User: The target is the BclA C-terminal domain-containing protein from Bacillaceae.

Target sequence: MKNDMSKKLSSFSKSNDENNDPSGNPVSQHELNNQGFLGPIGPVGINAPALAYGAVYGSSAAVVVTAGTLVDFTSSGPSLNIAADLLANTLTVATSGIYTIHYNINLALSVISTLLSASNRIIEVALNINGTEDPASISTYSITNISGVAAALAQAGTVSRSMLRSLNSNDVVTLGFRSTSIGPGTATYTSPSLVITRIE

Starting nanobody, numbered sequentially: QVQLQESGGGLVQAGGSLRLSCAASERSLSILSAGWYRQAPGKEREFVATIDPDRDTEYADSVKGRFTISRDNAKNTVYLQMNSLKPEDTAVYYCAADFVVRGILEIYWGQGTQVTVSS

Folding the sequences together gives this model.
Amino acid sequence: MKNDMSKKLSSFSKSNDENNDPSGNPVSQHELNNQGFLGPIGPVGINAPALAYGAVYGSSAAVVVTAGTLVDFTSSGPSLNIAADLLANTLTVATSGIYTIHYNINLALSVISTLLSASNRIIEVALNINGTEDPASISTYSITNISGVAAALAQAGTVSRSMLRSLNSNDVVTLGFRSTSIGPGTATYTSPSLVITRIE
Amino acid sequence: QVQLQESGGGLVQAGGSLRLSCAASERSLSILSAGWYRQAPGKEREFVATIDPDRDTEYADSVKGRFTISRDNAKNTVYLQMNSLKPEDTAVYYCAADFVVRGILEIYWGQGTQVTVSS
Repeated sequence: MKNDMSKKLSSFSKSNDENNDPSGNPVSQHELNNQGFLGPIGPVGINAPALAYGAVYGSSAAVVVTAGTLVDFTSSGPSLNIAADLLANTLTVATSGIYTIHYNINLALSVISTLLSASNRIIEVALNINGTEDPASISTYSITNISGVAAALAQAGTVSRSMLRSLNSNDVVTLGFRSTSIGPGTATYTSPSLVITRIE
Repeated sequence: QVQLQESGGGLVQAGGSLRLSCAASERSLSILSAGWYRQAPGKEREFVATIDPDRDTEYADSVKGRFTISRDNAKNTVYLQMNSLKPEDTAVYYCAADFVVRGILEIYWGQGTQVTVSS
């Protein structure tokens, strides 16, 4: 029995887990000691996730939003098995698994133009995995009630999303502005954060 | 500390042209979005034209085809070319622009320039 049992035989020799079995049958205890590893594939075992975490943060000073571009990060937090690249604005996971992904970003809109129309000023933020947008991650921020006042208006708010994702080894995660983040006026962001932690 | 200076206003006959300029006093602060507004005596200020950092433009219906907004980022200046002027274009024209000042997006207004179109 040099398959899984040979290694489990050495584990079995170190494991006296079944020694407390009050059955008293040496063959049953011997079988139970051998059989102790026949069940570990089942649900009784504890699933300890491999550690992986990483975070990137951006400037507290306003950065102009450009549609179709990535959020710029200027510093990184603690990391293990997730690599931050502040030039590329990426987090790259080293291992396959189930990850939590959180982002938070403060947005500001300034509308100098549309005082006579219902035209929307929109900022849309999304996660990208290997450059492909994650539709469930989209946050939309907009100004919706510009009353035709001749004065320009500025409005600020915060958007965030939390999600679970199955990621593969070397998957690259970014935060970006969708190409639909357009309209008259100026959009800016402050204090972006992107935090990824493996849970399974 | 940011000041916007309008110029190029004046008296012109109907059918004539004027070019307005709006320059930011602080060269270290780039104009992001900018727009022109106007206010005739006894009337509310109304939108005229806007240009964003990507150079997308929007115009009031009353000026479409006659007015053109443009920008020169090297000079930190926004322009309004006004052609085929009509007496109803008579107003004080104001520039507005936004900037990131000390990390905050803020809007500034110029003091205005008079445009008078005589018949």

Expert: All structures and binding outcomes here are computed predictions, not experimental measurements.

User: What does A97I/G103I do to the nanobody?

Expert: It is predicted to be strongly deleterious. Originally, A97 grazes target I112 and G103 forms a backbone hydrogen bond with target A62. The mutant cannot be placed reliably, so neither mutation can be singled out.

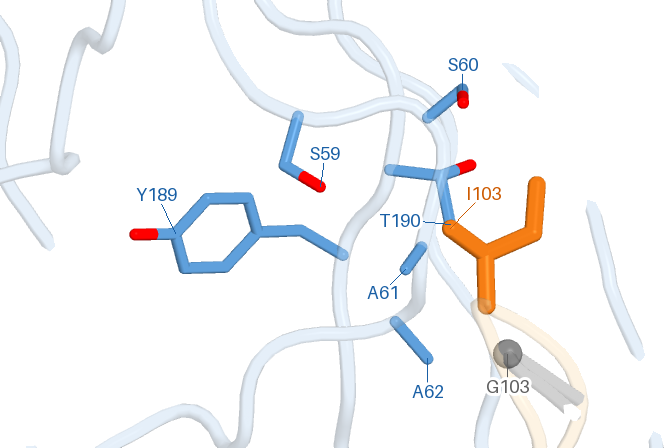
G103I is overlaid on the earlier pose near target S59, S60, A61, A62, Y189 and T190, with the old side chain gray, the new orange and the target blue. Each close-up shows one of several predicted models, with close polar atoms joined by dashes; some don't hold up in repeat predictions, and the text doesn't count them.

User: What about S33N/A96F/V100L?

Expert: This too is predicted to be highly deleterious. S33 hydrogen-bonds to target G185 and T186, A96 brushes target I112, and V100 rests against target A62. Larger side chains may crowd these sites, but there is no dependable pose to check.

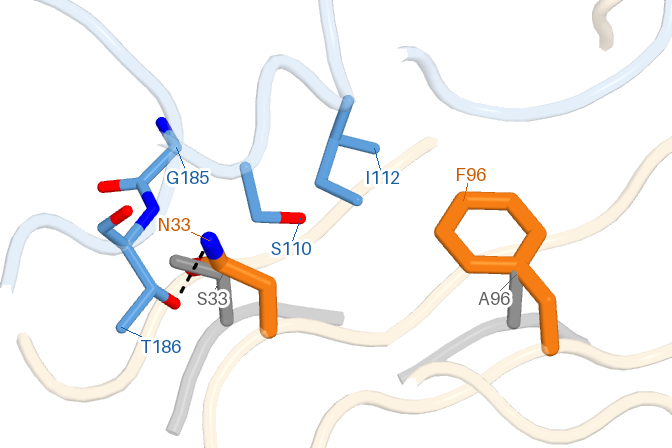
S33N and A96F are shown with target S110, I112, G185 and T186.

User: And T57W?

Expert: T57W is predicted to be beneficial and becomes the best design so far. Neither residue at this CDR2 position keeps steady contact with the target. However, binder D52 now meets target P184 and hydrogen-bonds to the G185 backbone, suggesting an indirect effect through the loop.

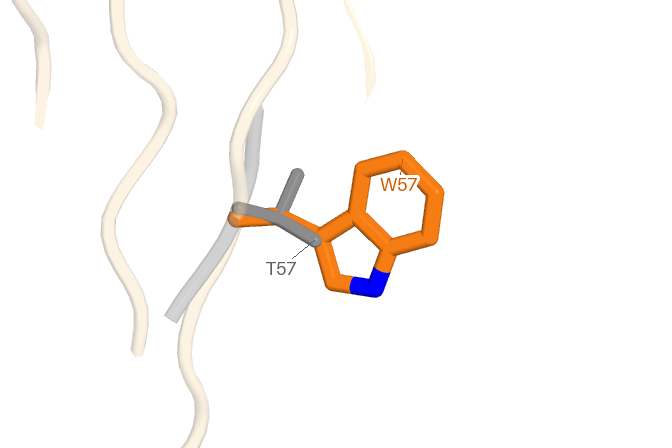
T57W is shown, with no target residue close enough to draw.

User: With W57 kept, how does I104P fare?

Expert: The prediction is strongly deleterious. I104, in CDR3, has no stable target contact and the mutant has no reliable pose, so contacts leave this unexplained.

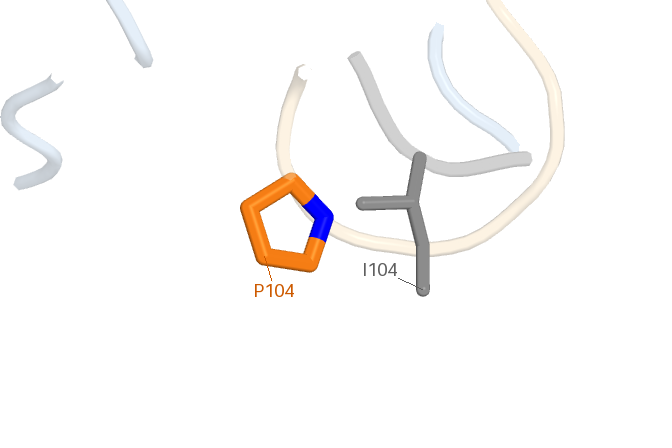
I104P appears without nearby target residues.

User: What happens with S28T/W57T/V100L?

Expert: That design is predicted to be deleterious. Binder positions 28 and 57 stay off the interface, while L100 keeps target A62 and adds T188. Binder L32 loses target V64, and G103 loses its bond to target A62. Undoing the helpful W57 may contribute, though this design does not isolate it.

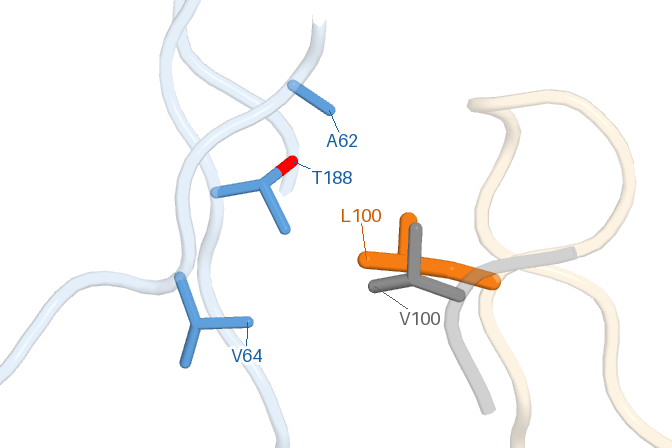
V100L is shown with target A62, V64 and T188.

User: How about D56N?

Expert: It is predicted to be neutral and is not kept. Neither side chain at this CDR2 position steadily engages the target. The bond from binder G103 to target A62 disappears here too, so it seems dispensable.

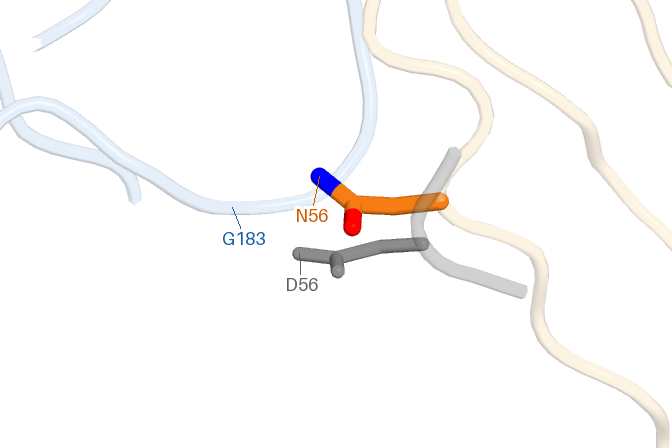
D56N is shown beside target G183.

User: What does S30R/S33T/I104P do?

Expert: Together they are predicted to be beneficial, and they join W57 in the best design so far. In CDR1, position 30 still makes no lasting contact, while T33 retains hydrogen bonding to target T186 and adds contact with I112. Threonine keeps serine's hydroxyl and adds a methyl group suited to that nonpolar neighbor.

P104 now lies against target A108, its backbone hydrogen-bonding to target T188. Since I104P alone is deleterious, its effect appears to depend on the accompanying mutations.

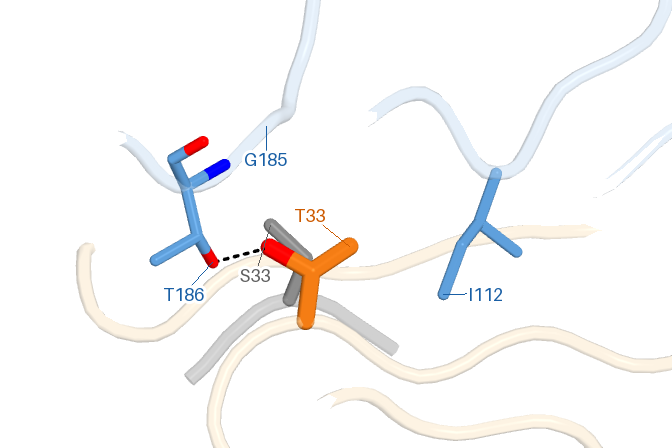
S33T is shown with target I112, G185 and T186.

User: From there, what about A97S/P104D/I107F?

Expert: These CDR3 mutations are predicted to be markedly deleterious. Position 97 still skims target I112, but D104 loses proline's contacts with target A108 and T188. F107 meets target I112 instead of A152, L153 and A154. A charge and a bulky ring may fit these largely nonpolar patches poorly.

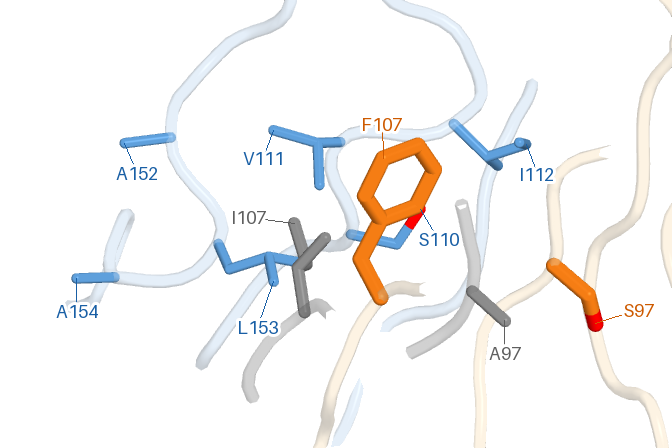
I107F and A97S are shown with target S110, V111, I112, A152, L153 and A154.

User: And A34P/A96V?

Expert: The pair is predicted to be beneficial and is carried into the best design so far. Both positions still only brush target I112, with V96 also grazing target A152. Elsewhere, binder Y37 hydrogen-bonds to the target I112 backbone, F47 meets target L115, and E58 bonds to target S113, although T33 and Y37 give up some other contacts. The mutations may act by adjusting how the nanobody sits.

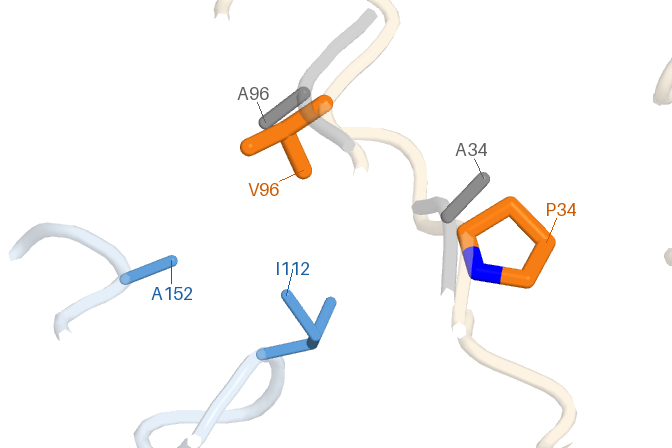
A96V and A34P are shown with target I112 and A152.

User: How does L32F/E58T/L105K compare?

Expert: It is predicted to be severely deleterious, with no trustworthy pose. Beforehand, L32 touches target V64 and T186, E58 bonds to target S113, and L105 nestles among target A108, L109, S110, A154 and T186. Burying lysine's charge there could be costly, but the other mutations may share the blame.

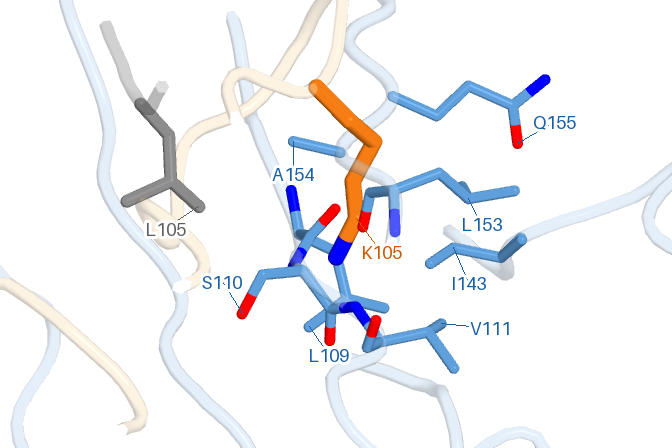
L105K is overlaid on the earlier pose near target L109, S110, V111, I143, L153, A154 and Q155.

User: What about T33S/V96A/P104K?

Expert: A strongly deleterious effect is predicted. S33 still hydrogen-bonds to target T186, but both S33 and A96 lose touch with target I112. K104 gives up target A108 and T188 and merely grazes A62. Lost nonpolar contact is a plausible cause.

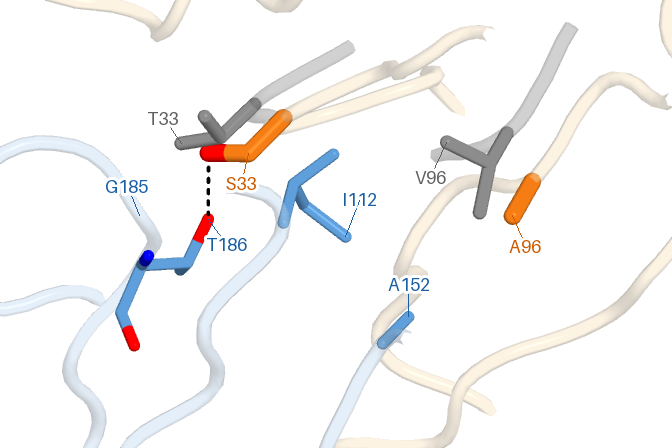
T33S and V96A are shown with target I112, A152, G185 and T186.

User: And T33L/D98N/L105W?

Expert: This design is predicted to be highly deleterious and cannot be positioned with confidence. Leucine lacks the hydroxyl of T33, which bonds to target T186. Asparagine alters D98, a hydrogen-bond partner of target S110 and T186, and tryptophan may overfill the space L105 occupies. Any of these could matter.

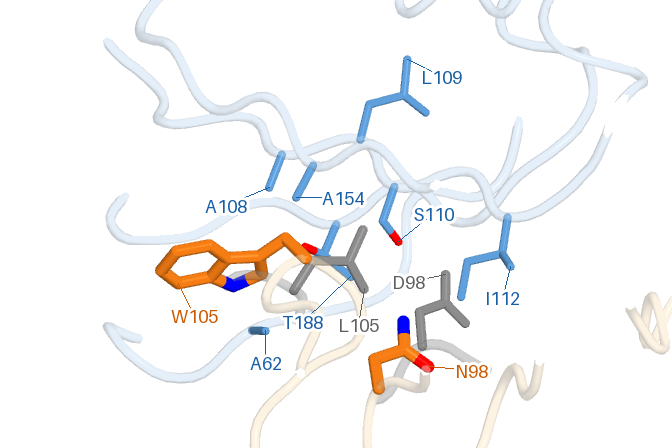
L105W and D98N are shown with target A62, A108, L109, S110, I112, A154 and T188.

User: What does D56V/Y59L do?

Expert: It is predicted to be neutral, leaving the best design so far unchanged. Binder position 56 remains without steady contact, and L59 skims target L115 as tyrosine does. Both seem peripheral.

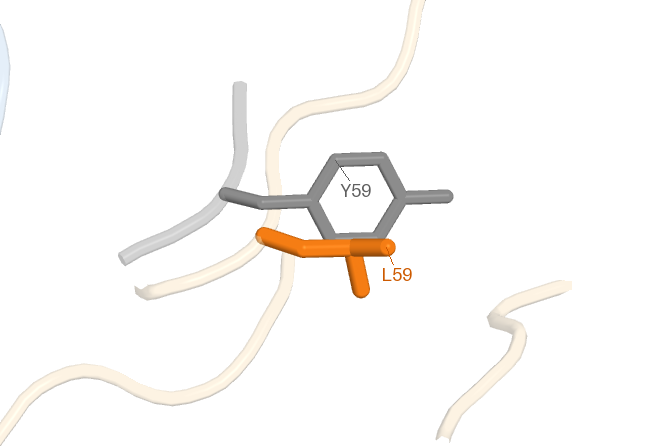
Y59L is shown, with no target residue close enough to draw.

User: How does T50Q/P104L fare?

Expert: The combination is predicted to be strongly deleterious. In CDR2, T50 only brushes target I112 and S113, whereas Q50 presses against target S113 and P184. L104, however, loses target A108 and T188. Leucine is also nonpolar, so proline's backbone constraint may be what counts here, though Q50 could also be responsible.

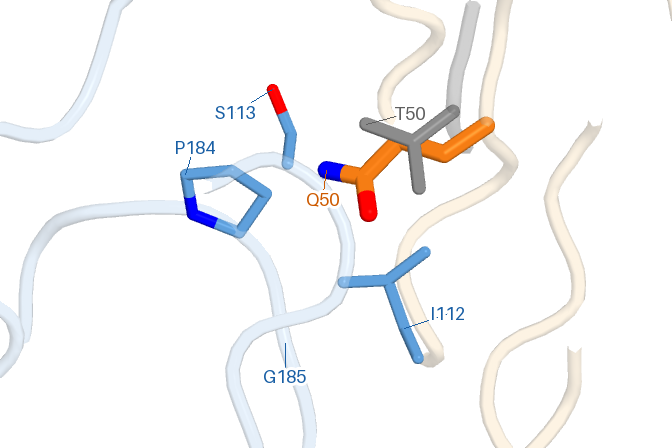
T50Q is shown with target I112, S113, P184 and G185.

User: What about L32H?

Expert: On its own, it is predicted to be sharply deleterious. H32 keeps leucine's contacts with target V64 and T186 and even adds a hydrogen bond to T186. Yet despite some gains elsewhere, binder T33, D52 and P104 lose contact with target G185, P184 and A108, respectively. The polar ring may suit target V64 poorly and shift the surrounding loops.

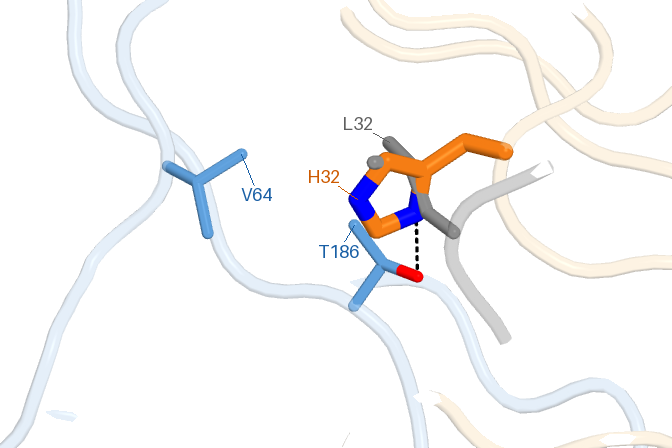
L32H is shown with target V64 and T186.

User: Which design is best overall?

Expert: S30R/S33T/A34P/T57W/A96V/I104P is predicted to be far better than the start, with moderate confidence in its interface.

Its sequence is: QVQLQESGGGLVQAGGSLRLSCAASERSLRILTPGWYRQAPGKEREFVATIDPDRDWEYADSVKGRFTISRDNAKNTVYLQMNSLKPEDTAVYYCVADFVVRGPLEIYWGQGTQVTVSS

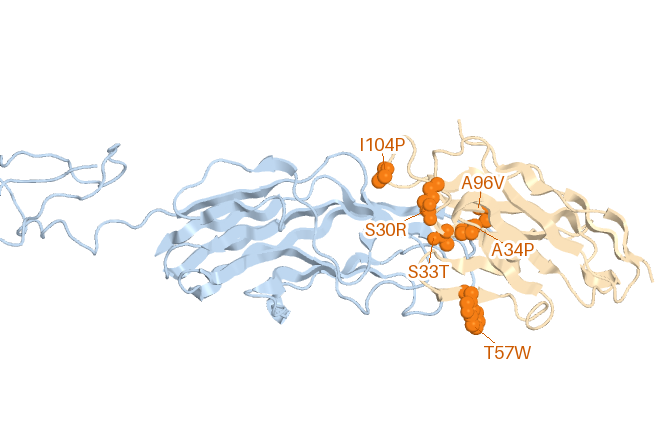
The final complex shows the target in pale blue, the binder in pale orange and the mutated side chains as orange spheres.

User: What does this target want from a binder?

Expert: The predictions favor nonpolar contacts around a few hydrogen bonds. Aliphatic side chains cover much of the site: L32 on target V64, V100 on target A62, L105 on target A108 to S110, and I107 on target A152 to A154. The framework aromatics Y37, F47 and W109 meet the target loops around I112 to L115 and A151.

Short polar T33 and D98 bond to target T186, D98 also to target S110, and E58 to target S113. P104 is favored alongside R30 and T33, while W57 and the P34/V96 pair appear to help indirectly.

The predictions disfavor histidine at binder position 32. With less certainty, because the mutations come in combinations, they also argue against replacing P104 once it is established, putting charge or bulk at 105, placing an aromatic ring at 107, or going larger than threonine at 33.